# Designing a nanobody against a Providencia DUF4180 protein

An aspartate lay in the middle of the binding site, a negative charge on a helix with a methionine beside it and a leucine one turn along. The target was a DUF4180 domain-containing protein from Providencia, and the sequence used may represent one domain of it. The binder was a nanobody of 114 residues. All structures and changes in binding described here were computed, and none was measured.

Target sequence: MNYQIVTINESPTLIFQNLPTQINDLLNLVMDASLTEGIKTIALPVDELAPAFFTLSSGYAGELLQKLTNYAIHTLIIGDIEHVKKQSKPFNDFVLEANKGHSINFINML

Starting nanobody: DVQLQESGGGLVQAGGSLRLSCAASGSILSFNIVGWWRQAPGKEREFVARILNGEDTKLADSVKGRFTISIDSAENTLALQMNRLKPEDTAVYYCFAHRDNVYWGQGTQVTVSS

A model of the two together, with the target as the first chain:
Amino acid sequence: MNYQIVTINESPTLIFQNLPTQINDLLNLVMDASLTEGIKTIALPVDELAPAFFTLSSGYAGELLQKLTNYAIHTLIIGDIEHVKKQSKPFNDFVLEANKGHSINFINML
Amino acid sequence: DVQLQESGGGLVQAGGSLRLSCAASGSILSFNIVGWWRQAPGKEREFVARILNGEDTKLADSVKGRFTISIDSAENTLALQMNRLKPEDTAVYYCFAHRDNVYWGQGTQVTVSS
């Protein structure tokens, strides 16, 4: 089982686990669940994301999150990212910009 | 760019059957997810059925036992066989597909009269 449905602040949310590392497999997992459950808020655990997600120049995070946003999915990235933010100014800046909006939010815990 | 075109909608009496088809401009088997959503007047779109990776089928609870989803690879179409139709099945039915993006058809009207 790759997800649970939990209501958070009166909004049903797909909380994913056992994430595939390949971006297309992750997109397929998320989109299958979102389309079949009719739920557009998801949570991805940060410690299961592929390492390329945290290297912005890889394009992984940009492609993943842009497609999820284009699909009108609100994406929560959950978990402790302080180490990554300290090691990468570009990633820290990306997190700060994302958190100003409503499409992608990095949060420590639900 | 991918184009999806639905056909087979129409007016049918309750208890009747309709078969919807969705033609794709590329190979239907190239998509990871293909399926059907519907939208009744004044309601949000709702999931009807999908095929994952060409073989794993799922139907909404409201249509299980009445609807069947299939791929016709020879005609390169996705089909929805709708049996024992009810007035609450009245909606615009949209074909969708996912591969590198999500693609939607323009929709086909299904109207079930009592």

Residues are numbered sequentially along each chain, without an antibody numbering scheme. Mutations always refer to the binder.

In the starting model, binder Arg50 formed a salt bridge with target Asp32, while binder Ile33 and Leu52 packed against that same aspartate. Binder Trp37 and Phe96 lay on target Leu35, and Phe47 on target Thr36. The CDR3 loop reached across to target Lys67 and Tyr71. Each mutant was built from the best design so far, called the reference, and compared with it.

## Asn32Glu, Leu52Phe and Phe96Asn

The mutant combining Asn32Glu, Leu52Phe and Phe96Asn was predicted to bind worse than the starting design. Binder Asn32, in CDR1, had hydrogen-bonded to target Asn28, while Leu52 in CDR2 had rested on target Asp32 and Phe96 in CDR3 on target Leu35. The mutant had no reliable pose, so its contacts were unknown. An added negative charge near the target aspartate was one possible cost, but the three mutations could not be separated.

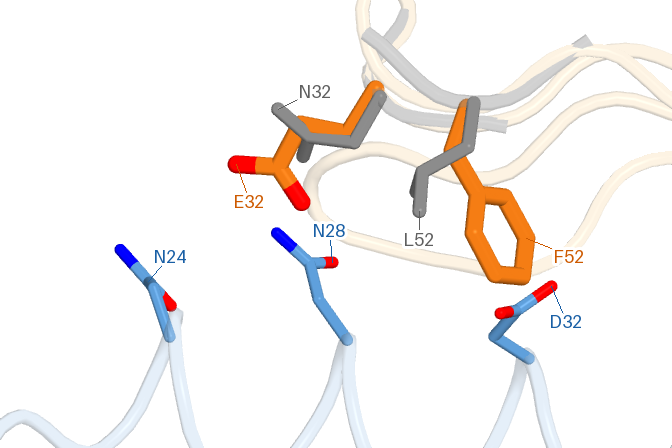
Leu52Phe and Asn32Glu are overlaid on the reference pose near target Asn24, Asn28 and Asp32, with old side chains gray, new ones orange and target residues blue. Only one of the repeated predictions is pictured each time, with dashes for its possible hydrogen bonds; the text follows the consensus of the predictions, so the two can differ.

## Ile33Phe

Ile33Phe alone came out behind in the prediction. The CDR1 isoleucine had fitted against target Met31 and Asp32, in the middle of the site, and the model could not place the mutant with confidence. Both side chains are hydrophobic, but a flat, rigid ring may have been harder to accommodate in these surroundings than a compact branched chain.

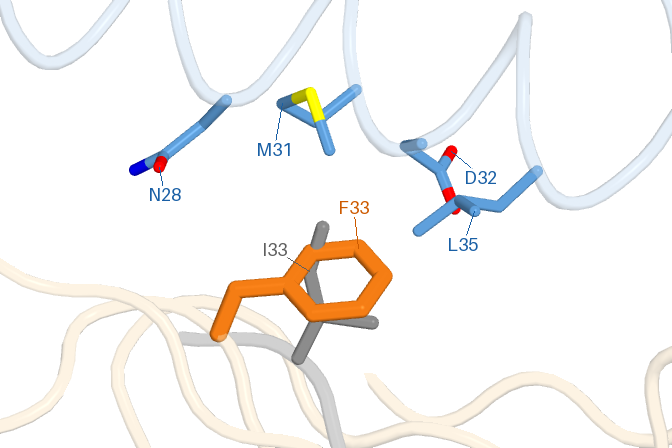
Ile33Phe is shown with target Asn28, Met31, Asp32 and Leu35.

## Leu52Trp

With Leu52Trp, predicted affinity was lower. The leucine had packed against target Asp32 from CDR2. Tryptophan offers much more surface but also needs more room, and without a dependable pose there was no telling how it sat in this version of the binder.

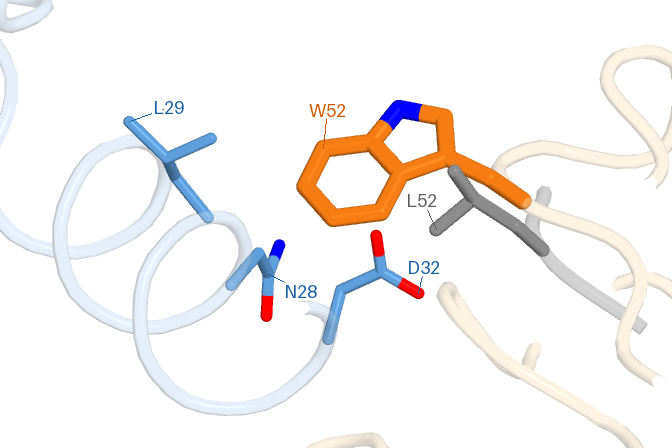
Leu52Trp appears beside target Asn28, Leu29 and Asp32.

## Ile33Phe and Asn101Asp

Pairing Ile33Phe with Asn101Asp made the nanobody less likely to bind, by the model. Ile33 had contacted target Met31 and Asp32, whereas Asn101 in CDR3 had only grazed target Tyr71. The binding mode was again uncertain. Since Ile33Phe had already fallen behind alone, this mutant said little about the aspartate, except that it did not rescue the phenylalanine.

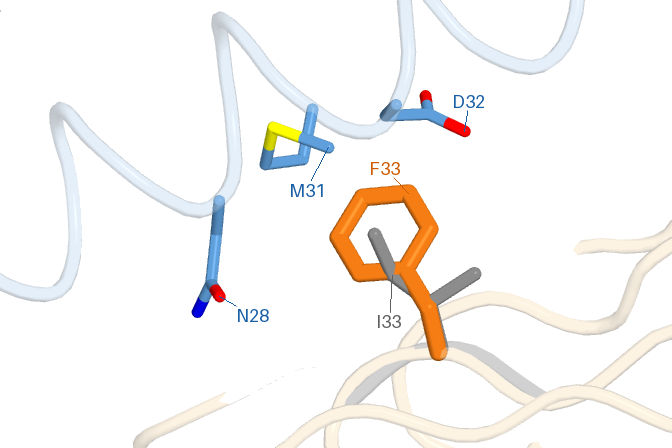
Ile33Phe is superimposed on the reference pose with target Asn28, Met31 and Asp32.

## Arg50Gln

Arg50Gln was predicted to bind worse. In the reference, this CDR2 arginine formed the salt bridge with target Asp32. Glutamine can donate hydrogen bonds, but it is shorter and uncharged. No trustworthy pose emerged, and the loss of the charge pair was the simplest explanation.

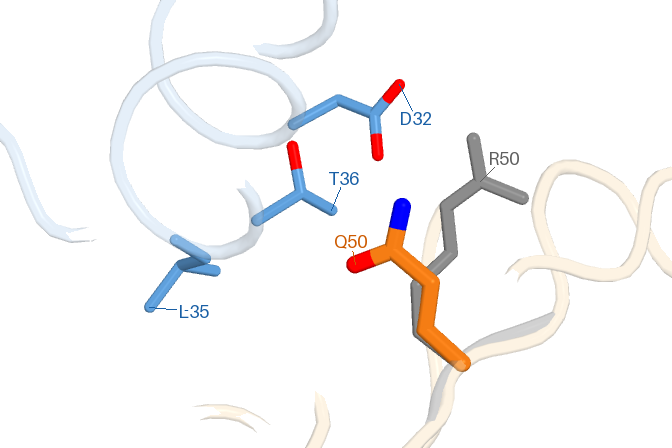
Arg50Gln is laid onto the reference pose near target Asp32, Leu35 and Thr36.

## Arg50Tyr and Phe96Ile

The prediction put the Arg50Tyr and Phe96Ile mutant behind the reference. It removed the positive partner of target Asp32 and replaced the ring on target Leu35 with a smaller, branched side chain. The model did not settle on a complex. Losing the salt bridge could have been enough, so isoleucine at position 96 could not be judged on its own.

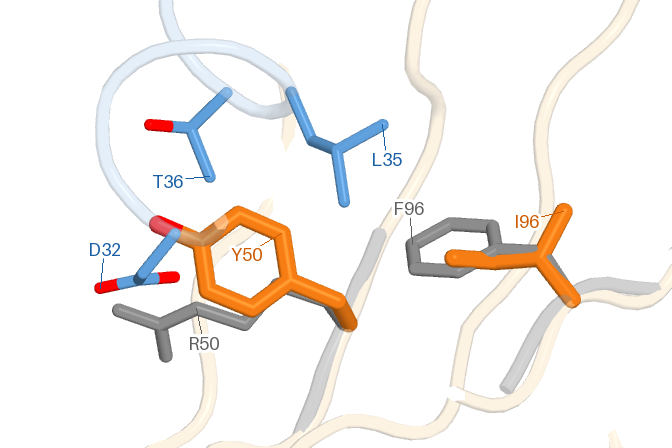
Arg50Tyr and Phe96Ile are overlaid on the reference pose with target Asp32, Leu35 and Thr36.

## Ile33Phe, Asp100Glu and Val102Pro

Ile33Phe, Asp100Glu and Val102Pro together left predicted affinity about the same, and the starting design remained the reference. Phe33 packed on target Asp32 and Leu35, giving up the isoleucine's contact with Met31. In CDR3, Asp100 had made a backbone hydrogen bond to target Lys67, which Glu100 only brushed, while Pro102 lay on target Tyr71 as the valine had. Binder Lys58 also gained a hydrogen bond to target Thr36. The cost of Phe33 thus appeared to depend on its surroundings, although neither CDR3 mutation could be singled out as the compensation.

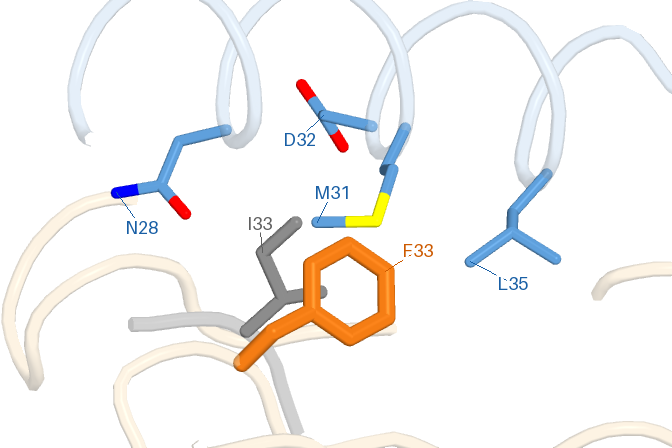
Ile33Phe is drawn among target Asn28, Met31, Asp32 and Leu35.

## Leu52Trp, His98Phe and Asn101Asp

The combination of Leu52Trp, His98Phe and Asn101Asp was predicted to bind better and became the new reference. Trp52 kept the contact with target Asp32 and extended to Asn28. In CDR3, Phe98 covered target Leu27, Asn28, Met31 and Tyr71, as the histidine had, but lacked its hydrogen bond to Tyr71. Asp101, like the asparagine before it, hardly reached that tyrosine.

A nonpolar ring plausibly suited this largely hydrophobic patch well enough to make up for the hydrogen bond. However, His98Phe was never tested alone, and Leu52Trp alone had fallen behind, so the gain belonged to the set.

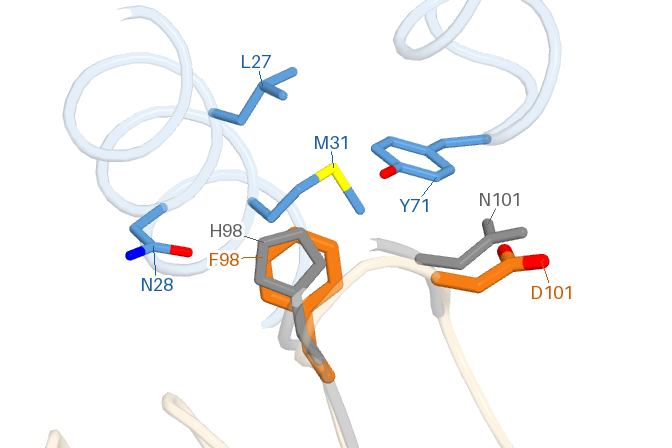
His98Phe and Asn101Asp are shown with target Leu27, Asn28, Met31 and Tyr71.

## Arg50Glu, Phe96Tyr and Asp101Tyr

Predicted affinity was far lower with Arg50Glu, Phe96Tyr and Asp101Tyr. The first mutation put a negative charge where the arginine had paired with target Asp32. The second added a hydroxyl to the ring on target Leu35, and the third placed a large side chain at the fringe near target Tyr71. With no credible pose to inspect, repulsion between the two carboxylates was a likely cause but an unproven one.

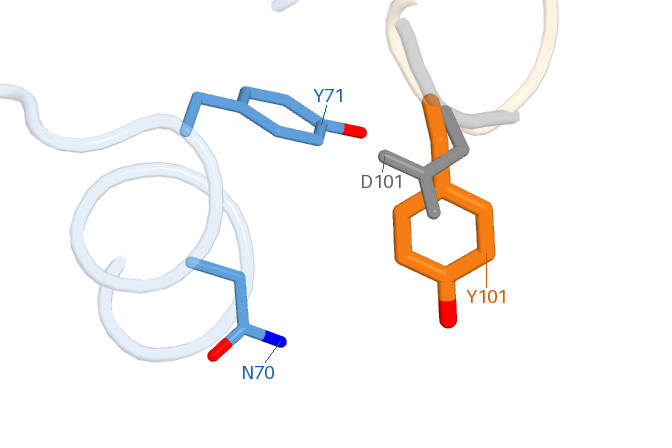
Asp101Tyr is superimposed on the reference pose beside target Asn70 and Tyr71.

## Ile33Phe in the Trp52, Phe98 and Asp101 background

On this reference, Ile33Phe was again predicted to bind worse. The isoleucine had still been packing on target Met31 and Asp32, and the mutant could not be positioned reliably. The mutations carried forward had evidently not made this position more accepting of a ring.

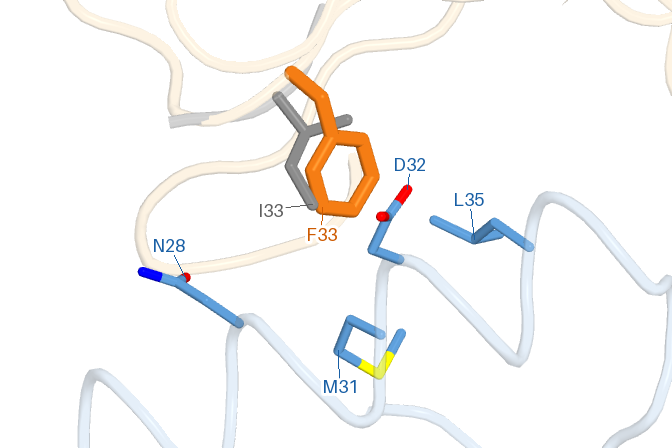
Ile33Phe is seen against target Asn28, Met31, Asp32 and Leu35.

## Arg50Asn and Val102Phe

The Arg50Asn and Val102Phe mutant was much less likely to bind, by the model, and its pose was unresolved. Asparagine, short and neutral, could not reproduce the salt bridge to target Asp32. Val102 had been making only light contact with target Met31 and Tyr71. Whether a ring would have fitted there was obscured by the simultaneous loss of the arginine.

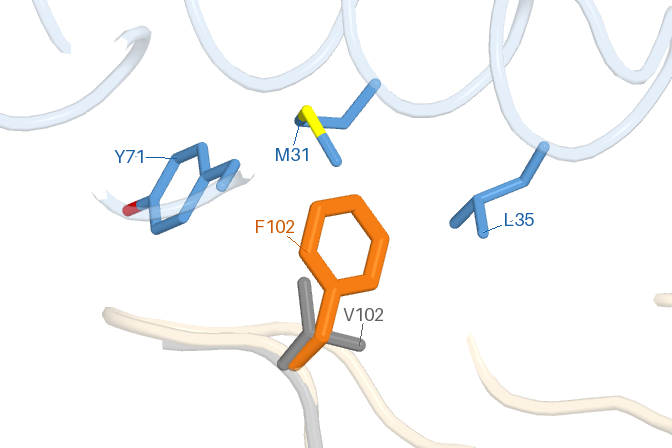
Val102Phe is laid onto the reference pose near target Met31, Leu35 and Tyr71.

## Phe96Pro

Phe96Pro came out far behind in the prediction. The phenylalanine had packed on target Leu35 from the base of CDR3, and the mutant yielded no convincing complex. Besides removing the ring, proline restricts the backbone and lacks an amide hydrogen. It may therefore have disturbed the strand leading into the loop.

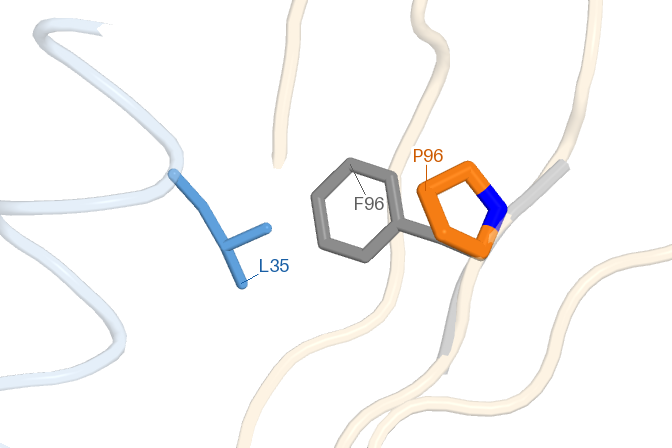
Phe96Pro is overlaid on the reference pose next to target Leu35.

## Val102Leu

Val102Leu was predicted to bind far better and was carried forward. Where the valine had only skimmed target Met31 and Tyr71, the leucine packed on target Leu35. Leucine is longer by one carbon and branches farther from the backbone, which probably let it reach this hydrophobic neighbor. Because the mutation was made alone, the large gain could be assigned to it.

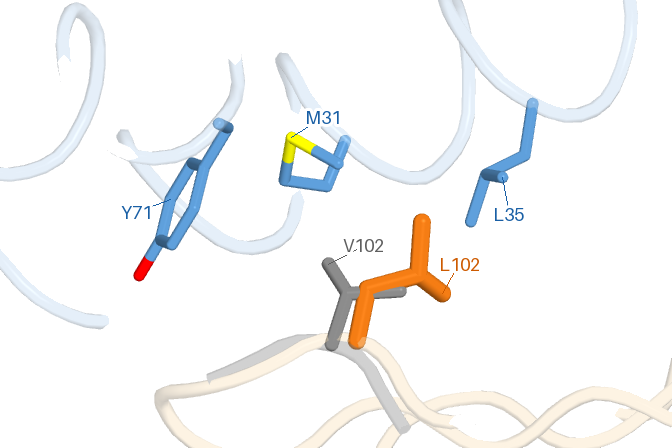
Val102Leu is shown with target Met31, Leu35 and Tyr71.

## Phe96Leu and Asp101His

Phe96Leu with Asp101His came out ahead in the prediction, and the pair joined the reference. Leu96 still packed on target Leu35. His101 made no lasting contact with the target, whereas the aspartate had grazed Tyr71. Elsewhere, binder Trp37 lost contact with target Gly38, Lys58 its packing on target Thr36, and Trp104 its packing on target Leu35. The contacts did not explain the improvement, and neither mutation was isolated.

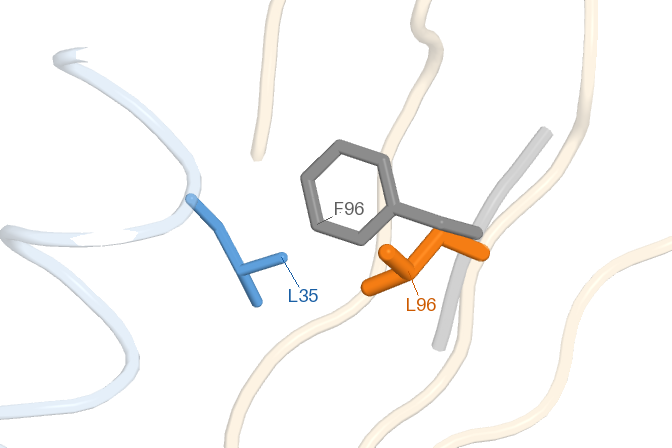
Phe96Leu is drawn beside target Leu35.

## Arg50Lys, Lys58Asn and Phe98Val

The model predicted much worse binding for Arg50Lys, Lys58Asn and Phe98Val together, and gave no firm pose. Lysine preserved the positive charge at the position facing target Asp32, but lacked arginine's reach and broad hydrogen-bonding group. Valine offered less surface than Phe98 had laid over target Met31 and Tyr71. Lys58, in CDR2, had been only loosely associated with target Tyr3, Thr36 and Glu37, making the other two mutations the likelier causes.

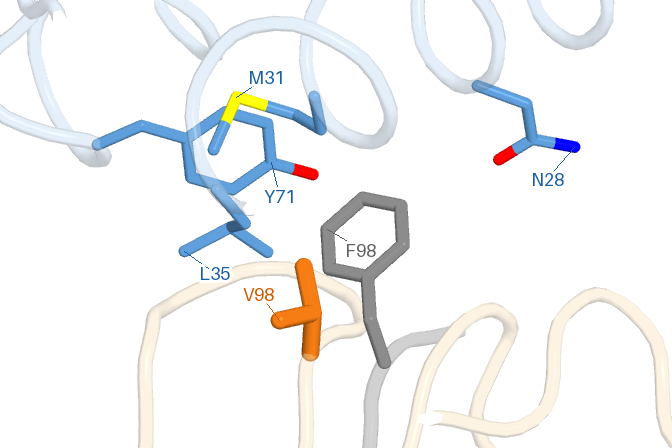
Phe98Val appears with target Asn28, Met31, Leu35 and Tyr71.

## Leu96Gly

Predicted affinity was higher with Leu96Gly, which became the reference. The leucine had packed on target Leu35, and glycine made no steady contact, but framework Trp104 regained its packing on that same target residue. Removing the side chain may have made room for the tryptophan or allowed CDR3 to settle differently. Proline's poor showing here, though in an earlier background, suggested that backbone freedom mattered as well as size.

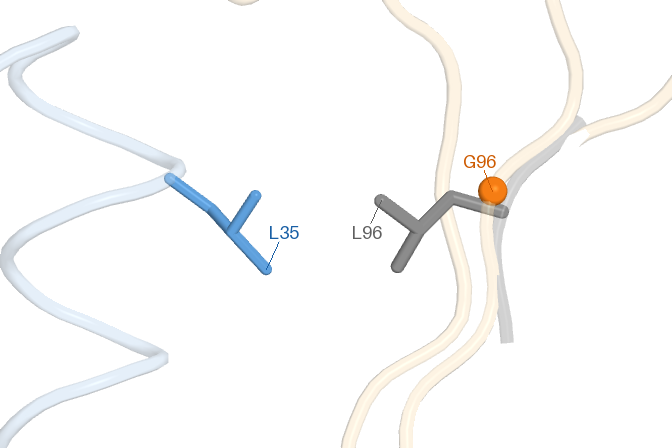
Leu96Gly is shown next to target Leu35.

## Lys58Phe, Phe98Asp and Asp100Gly

Lys58Phe, Phe98Asp and Asp100Gly made the nanobody far less likely to bind, by the model. In the reference, Phe98 had covered target Asn28, Met31 and Tyr71, and Asp100 had formed a salt bridge with target Lys67 and a backbone hydrogen bond to Tyr71. Lys58 had been peripheral.

The mutant docked in a different pose. Phe58 lay on target Asn9 and Glu10, while Asp98 packed on Ile107 and Asn108 and hydrogen-bonded to the backbone of Asn108 and Met109. Gly100 made backbone hydrogen bonds with target Ile81 and Phe106. These new contacts were no sign of progress, and probably reflected the loss of the CDR3 side chains that had matched the original site.

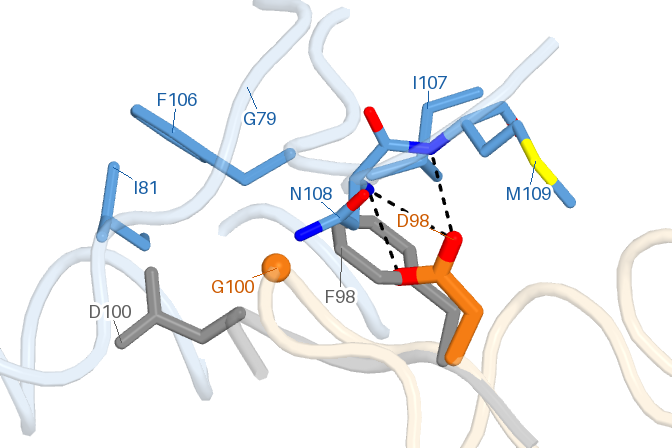
Phe98Asp and Asp100Gly are shown with the old binder laid onto the new pose, near target Gly79, Ile81, Phe106, Ile107, Asn108 and Met109.

## Asn32Asp

Asn32Asp was predicted to bind far worse. Binder Asn32 had packed on target Asn28, and the aspartate kept this contact and added a hydrogen bond, so the contacts alone did not account for the drop. The carboxylate may have been costly to strip of water, or repelled by acidic target residues on the same helix. The earlier mutant containing Asn32Glu was consistent with that reading.

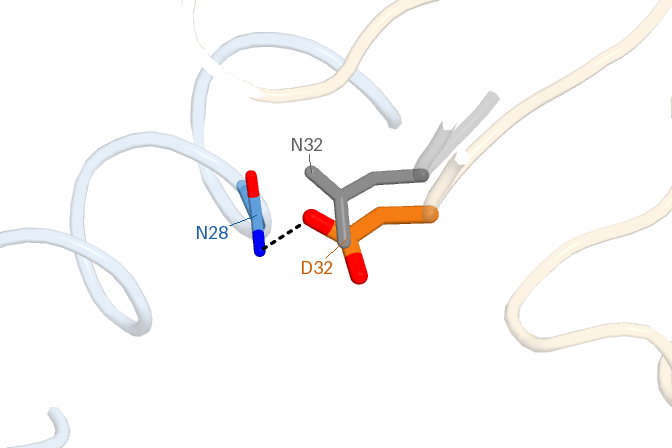
Asn32Asp is drawn beside target Asn28.

## The final design

The best design was the reference established by Leu96Gly, and it was predicted to bind far better than the start, with a confidently modelled interface. It carried Leu52Trp, Phe96Gly, His98Phe, Asn101His and Val102Leu.

Final nanobody: DVQLQESGGGLVQAGGSLRLSCAASGSILSFNIVGWWRQAPGKEREFVARIWNGEDTKLADSVKGRFTISIDSAENTLALQMNRLKPEDTAVYYCGAFRDHLYWGQGTQVTVSS

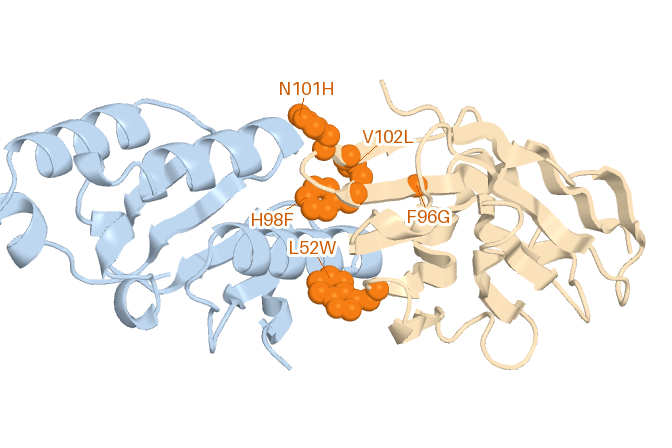
The whole final complex has the target in pale blue and the binder in pale orange, with side chains that differ from the start as orange spheres.

## What the target wanted from a binder

The predictions favored a charge partner for target Asp32 surrounded by close packing. Binder Arg50 supplied the charge, and every mutant that replaced it fell behind, although only glutamine was tested alone. Ile33 and Trp52 flanked it, with the tryptophan favored only in combination. On the far side of the site, binder Phe98 laid a ring over target Asn28, Met31 and Tyr71, and Asp100 paired with target Lys67.

Target Leu35 was best served by hydrophobic side chains. Binder Leu102 gave the clearest single gain, alongside framework Trp37 and Trp104, while Phe47 covered neighboring target Thr36. With Leu102 in place, the model preferred glycine to leucine at binder position 96. Position 101 contributed little direct contact.

The predictions argued against a negative charge at binder position 32, phenylalanine alone at 33, proline at 96 and the loss of Arg50. Small or charged replacements for Phe98 also looked unpromising, though they were tried only with other mutations.